The starting design was a nanobody directed at valyl-tRNA synthetase from Ectothiorhodospiraceae, possibly a single domain of it. All structures and binding outcomes here were predicted, not measured.

Target: MKMTREYGEGQNIITAYGGGGVQVNQVAHHESVVVLPDQLIPQWPVSRVDDLKLEALEPVLALSPEIVLLGTGPTLRWPPREVLYAIRAQGIGLEVMDTSAACRTYNIVMGEGRRVAAVLLIPG

Starting nanobody, numbered sequentially: EVQVVESGGGLVQPGGSLRLSCAASGFTFSSFIFNMGWYRQAPGNQHERVAIIGLSGRTEYPDSVKGRFTISRDNAKNTGYLQMNSLKSEDTAVYYCATVLLGDDGFASRYWGQGTQVTVSS

This is the structural model for those sequences.
């Protein structure tokens, strides 16, 4: 018998959401974060979807994700249309949902082996 | 409590084969195994992922083992397997199983076994 805690490398999983943050591999993030299976961009500089501009997403899109999950905070809020069109024009799937739903969807999509990026907005 | 136990390691000659097993148990009523992965670590090296299998059966392998290693799972037994063929001395390592459980709330937890030694030498 024993649960063995190994060094924490493995694909990133989202282990909790709540209390003003997202836990990735049991590490809490209280600012917006971008999660990919093998990469993490902490302290991502956009906290509210209304402030989202394509420039902020460029580092994420450069990682060539198959799909982007945009978690818009505690409730679903749509990003500016120009952001939606620009992402979709590149042939990248985009799903918009609240951050809690994005966390759960990320786990499923990541577990299926797809190149997913979860952009998780956490308002301050 | 959740337990993950590897077995099947041992000493084998170059060119030989081994089959590793990863048995997971102790789940809460509503949790299930979402994906399983095999990782290895040789002394002085970083942890290397060697196989992952998802719920749908989709698999991924790094080039270092592709074509030689095959991951599979038996969901009824909560057990995963790593078939290792054409083994080389550089495959010598402790092999760890990582099991990701998905709860009914949609959040995931990762559990690691204690490891099983694989030694490939003549």
């Amino acid at each position: 018998m024993k649960m063995t805690r190994e060094y924490g490398e493995g694909q990133n999983i989202i282990t909790a959401y709540g209390g003003g943050g997202v836990q990735v591999n049991q590490v809490a993030h209280h600012e917006s974060v971008v999660v990919l299976p093998d990469q993490l961009i902490p302290q991502w500089p956009v906290s509210r979807v209304d402030d989202l501009k394509l420039e902020a997403l460029e580092p994420v899109l450069a990682l060539s994700p198959e799909i982007v999950l945009l978690g818009t905070g505690p409730t679903l809020r749509w990003p500016p249309r120009e952001v939606l069109y620009a992402i979709r024009a590149q042939g990248i799937g985009l799903e918009v949902m609240d951050t809690s739903a994005a966390c759960r969807t990320y786990n499923i999509v990541m577990g299926e082996g797809r190149r997913v990026a979860a952009v998780l907005l956490i308002p301050g | 409590e959740v337990q993950v136990v590897e077995s099947g390691g041992g000493l084998v000659q170059p060119g030989g084969s081994l089959r590793l097993s990863c048995a997971a148990s102790g789940f809460t009523f509503s949790s299930f195994i979402f994906n399983m992965g095999w990782y290895r670590q040789a002394p002085g090296n970083q942890h290397e992922r060697v196989a992952i299998i998802g719920l749908s059966g989709r698999t991924e392998y790094p080039d270092s083992v592709k074509g030689r290693f095959t991951i599979s799972r038996d969901n009824a037994k909560n057990t995963g397997y790593l078939q290792m063929n054409s083994l080389k001395s550089e495959d010598t390592a402790v092999y760890y199983c990582a099991t990701v459980l998905l709860g009914d709330d949609g959040f995931a937890s990762r559990y690691w076994g204690q490891g099983t030694q694989v030694t490939v030498s003549s």

CDR3 supplied much of the interface. Its Phe107 lay against target residues Ile14 through Tyr17 and Arg104, while its Gly106, Ala108 and Arg110 hydrogen-bonded to the target. Phe34 of CDR1 rested on a target helix, Ile52 and Arg58 of CDR2 met target loops, and framework Arg49 formed a salt bridge with target Asp38.

The predicted affinity of the F107W mutant came out far behind the starting design. Phenylalanine had fitted between the target's Thr15–Tyr17 strand and helical Arg104. Tryptophan gave no reliable binding pose, perhaps because its double ring was too large for that space.

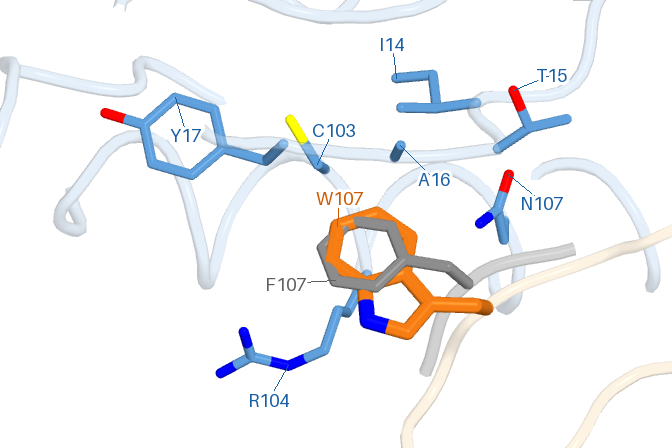
F107W, with the old side chain gray, the new one orange, and target Ile14–Tyr17, Arg104 and Asn107 blue. The close-ups each come from a single predicted structure, whose polar contacts are dashed; the text follows the consensus of the predictions, so the two can differ.

Owing to F107P, the modelled complex weakened greatly and could not be placed with confidence. Proline removed the aromatic surface that had covered the target strand, and may also have distorted CDR3.

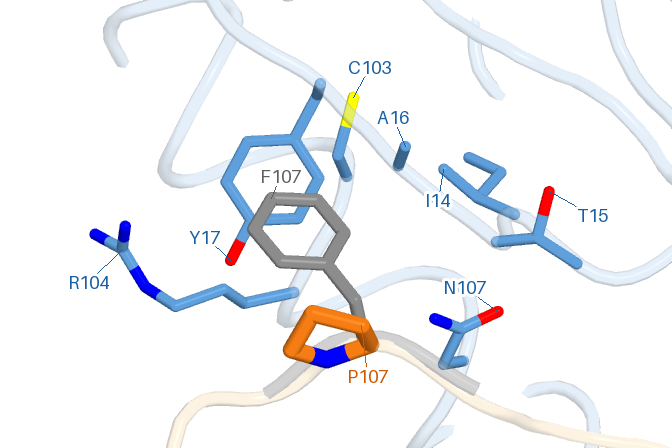
F107P beside target Ile14–Tyr17, Arg104 and Asn107.

For I52Y, predicted binding showed a large loss. Isoleucine in CDR2 had rested against target Gln11, whereas the mutant found no convincing pose, suggesting too little room for an aromatic ring.

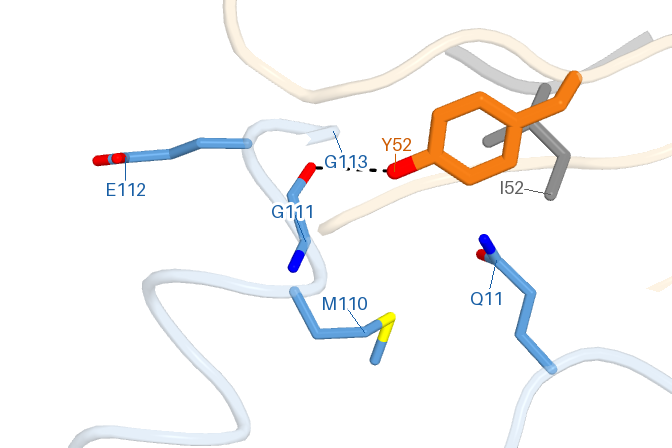
I52Y near target Gln11 and Met110–Gly113.

The R110D mutant fell far behind the start in computed affinity. Arginine had lain along target Gly10 and Ile13 and hydrogen-bonded to the Gln11 backbone. Aspartate, short and negative, could not donate that bond, which may explain why docking became uncertain.

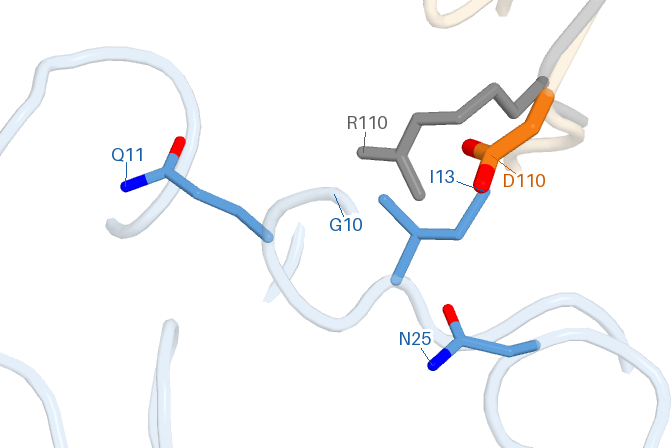
R110D, laid onto the earlier design's pose, with target Gly10, Gln11, Ile13 and Asn25.

With S109G, the predicted complex became much weaker and lacked a dependable pose. This CDR3 serine had only grazed target Ile13, so contacts did not explain the loss. Glycine may have loosened the backbone between the binder's Ala108 and Arg110.

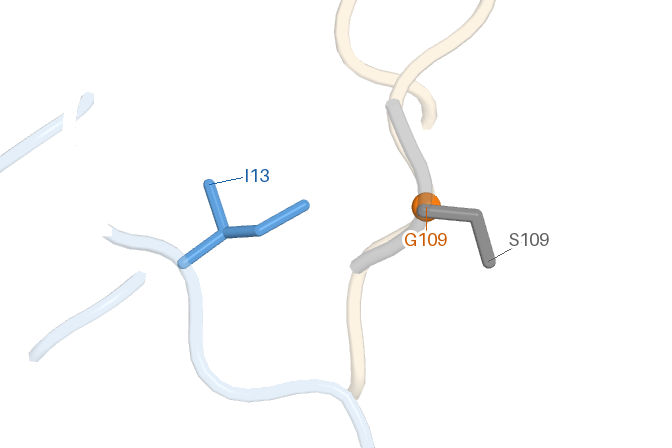
S109G beside target Ile13.

Modelled binding of A108V showed a heavy loss. Alanine had sat against target Ile13 and Asn107 while pairing its backbone with that of Ile14. The mutant had no trustworthy placement, and valine's branch plausibly held the two backbones apart.

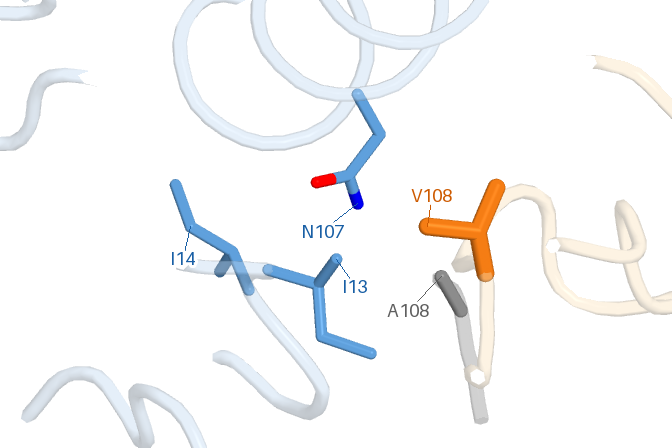
A108V with target Ile13, Ile14 and Asn107.

Set against the start, the expected affinity of G106A came out far lower. Glycine had made a backbone hydrogen bond to target Asn107, and one added methyl left the pose unresolved. The loop may have needed a conformation that glycine adopts most easily.

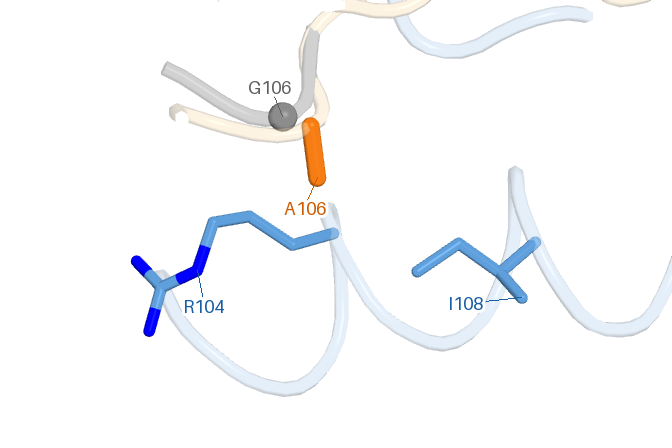
G106A near target Arg104 and Ile108.

After I52P, the modelled complex held about as well as before. Proline kept isoleucine's contact with target Gln11, suggesting that a compact nonpolar residue sufficed. Elsewhere, binder Arg58 came near the similarly charged target Arg114. The mutation was not retained.

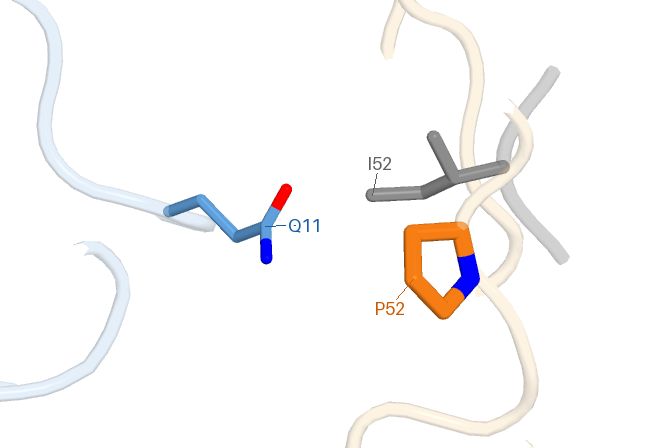
I52P beside target Gln11.

For R110T, the result was a steep drop in predicted binding. Arginine's contacts with target Gly10, Gln11 and Ile13 gave way to an uncertain pose. Since neutral threonine suffered as aspartate had, losing arginine probably mattered more than introducing a negative charge.

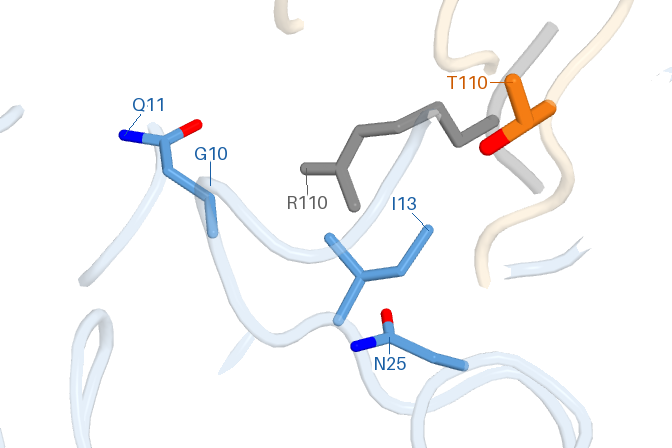
R110T with target Gly10, Gln11, Ile13 and Asn25.

The computed affinity of D105L came out behind the starting design. This CDR3 aspartate had only brushed target Arg104, yet leucine left no reliable pose. A loose attraction between opposite charges may have been lost, though the contacts did not establish that.

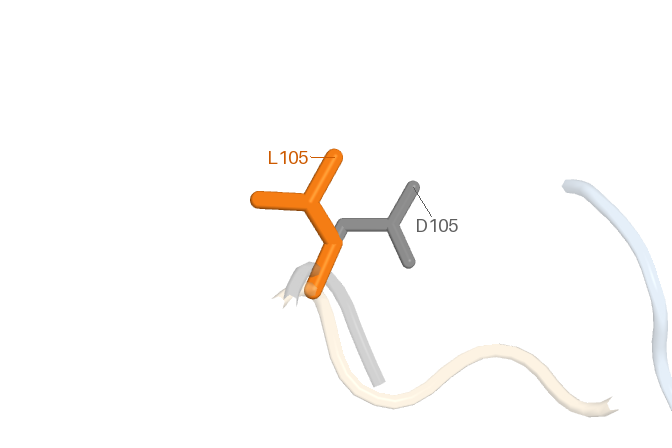
D105L, with no target residue close enough to be drawn.

E60N left the predicted complex about as strong as before. The CDR2 glutamate had made marginal contact with target Gly113 and asparagine made no lasting contact, so the position seemed to contribute little. Binder Arg58 again approached target Arg114, and the starting design was kept.

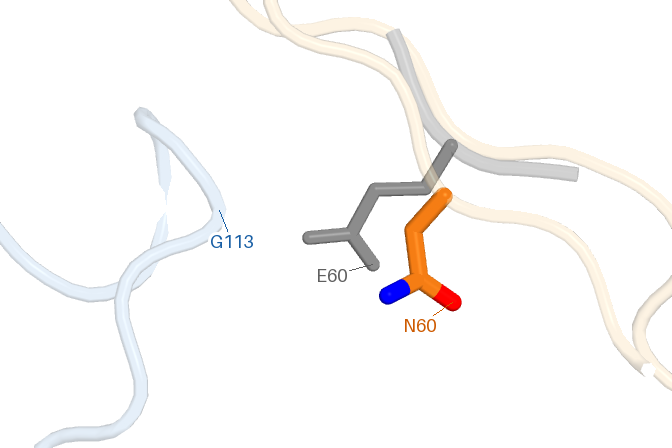
E60N near target Gly113.

Predicted binding of G106N showed a large loss. Glycine's backbone bond to target Asn107 gave way to an unsettled pose. A polar side chain thus appeared to suit this part of the loop no better than alanine's methyl.

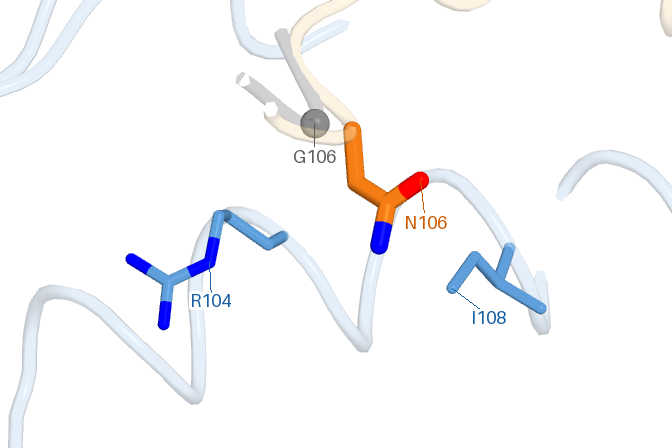
G106N near target Arg104 and Ile108.

The predicted affinity of R58Y came out ahead of the start. Arginine had touched target Gly113, and tyrosine kept that contact while also reaching Glu112 at the helix end. The ring's broad surface may have helped, as may removing a positive charge near target Arg114. This mutant became the best design so far and the basis for further mutations.

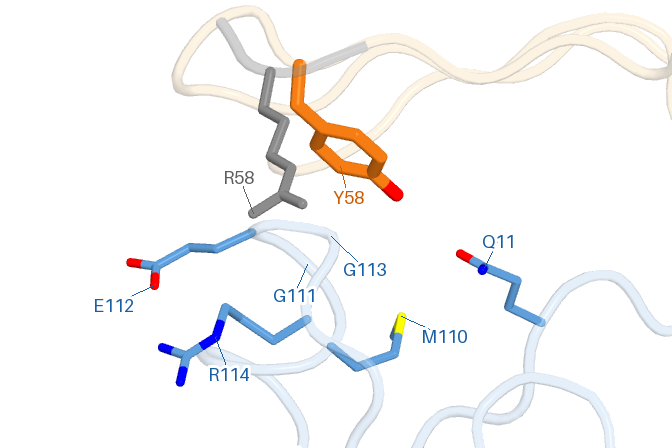
R58Y with target Gln11 and Met110–Arg114.

Adding G54Y weakened the modelled complex sharply relative to R58Y alone. The CDR2 glycine had just reached target Gly111, and tyrosine gave no credible pose, possibly because the target helix left no room for it.

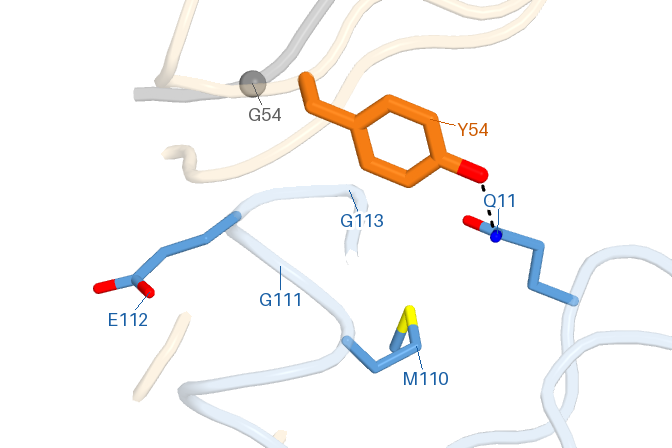
G54Y beside target Gln11 and Met110–Gly113.

For G54L, computed binding fell far below the best design so far. Glycine's light touch on target Gly111 was again replaced by uncertain docking. Aliphatic and aromatic bulk fared alike, pointing to crowding or a need for glycine's flexibility.

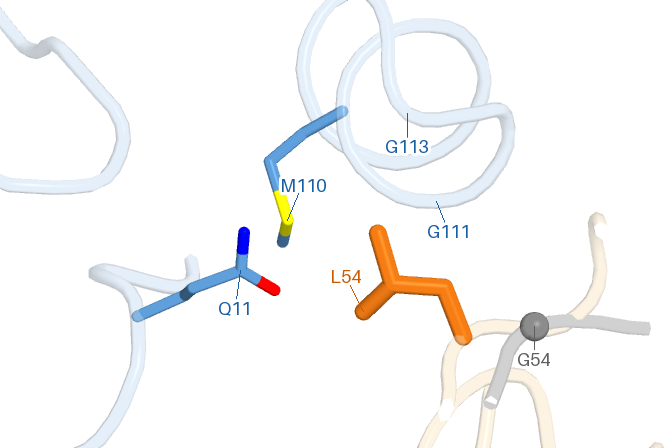
G54L beside target Gln11, Met110, Gly111 and Gly113.

The expected affinity of F107Y came out far behind the best design so far. Tyrosine kept phenylalanine's contacts with target Ile14–Tyr17 and Arg104 and added a hydrogen bond to target Ser100, while framework His47 lost contact with target Tyr7. The local contacts did not explain so large a drop. Perhaps stripping water from the hydroxyl cost more than the new bond returned.

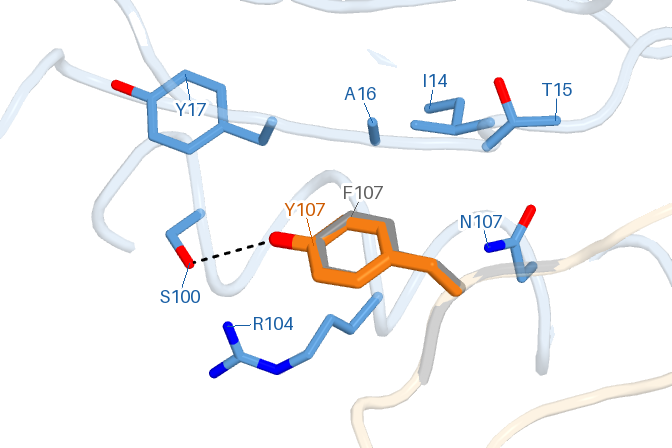
F107Y with target Ile14–Tyr17, Ser100, Arg104 and Asn107.

Owing to F34L, the predicted complex strengthened. In the R58Y design, phenylalanine had rested on target Ile108 and Gly111, whereas leucine met Asn107 and Gly111. Binder Asn35 gained a hydrogen bond to target Gln11, and binder Leu55 paired backbones with target Gly111, although binder Tyr58 left target Glu112. The smaller side chain may have let CDR1 and CDR2 settle closer. F34L+R58Y became the best design so far.

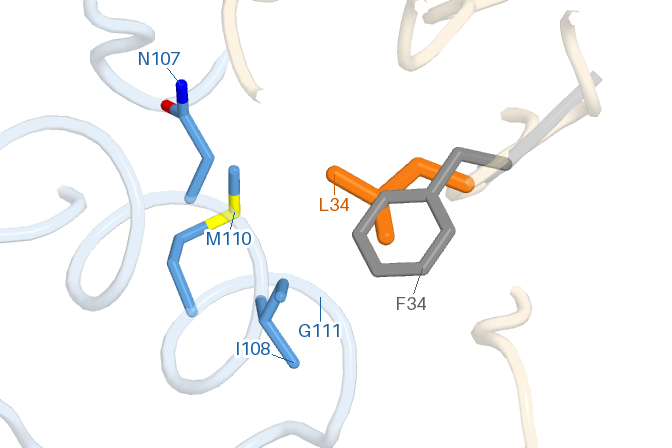
F34L beside target Asn107, Ile108, Met110 and Gly111.

Modelled binding of G106S showed a large loss relative to F34L+R58Y. Serine preserved the backbone bond to target Asn107 and added contact with target Arg104. Binder Tyr58 regained target Glu112, but binder Leu34 lost target Asn107. These exchanges hardly accounted for the drop, though backbone strain would fit all the replacements tried for this glycine.

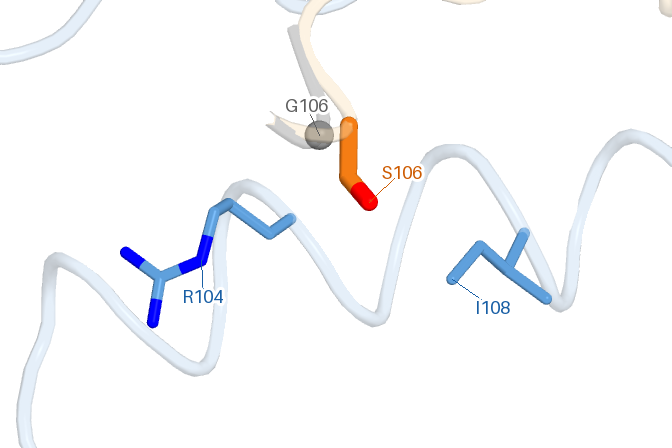
G106S near target Arg104 and Ile108.

The best design overall was F34L+R58Y, which had a confidently modelled interface and was predicted to bind far better than the start.

Its sequence: EVQVVESGGGLVQPGGSLRLSCAASGFTFSSFILNMGWYRQAPGNQHERVAIIGLSGYTEYPDSVKGRFTISRDNAKNTGYLQMNSLKSEDTAVYYCATVLLGDDGFASRYWGQGTQVTVSS

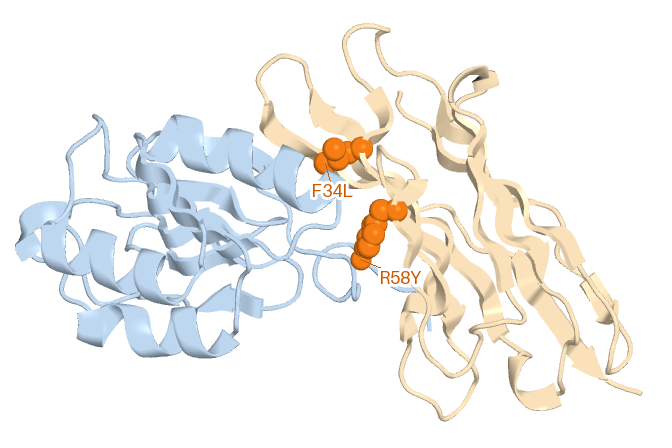
The whole final complex, with the target pale blue, the binder pale orange, and the binder's changed side chains, Leu34 and Tyr58, as orange spheres.

For this target, the predictions favored an intact CDR3 from Gly106 to Arg110. That meant glycine at 106 beside the target helix, phenylalanine at 107 over the strand, a small alanine at 108 pairing with target Ile14, serine at 109, and a long arginine at 110 reaching the backbone of target Gln11. Every replacement tried in that stretch was predicted to be very costly, even those that added a contact.

The predicted gains lay along the target's Asn107–Gly113 segment, which favored leucine over phenylalanine at binder position 34 and neutral tyrosine over arginine at 58. Binder position 52 accepted isoleucine or proline, and 60 tolerated asparagine. Framework contacts, including the salt bridge from Arg49 to target Asp38, went untested. The predictions argued against bulk at binder position 54, tyrosine at 52, leucine at 105, and any enlargement of the ring at 107.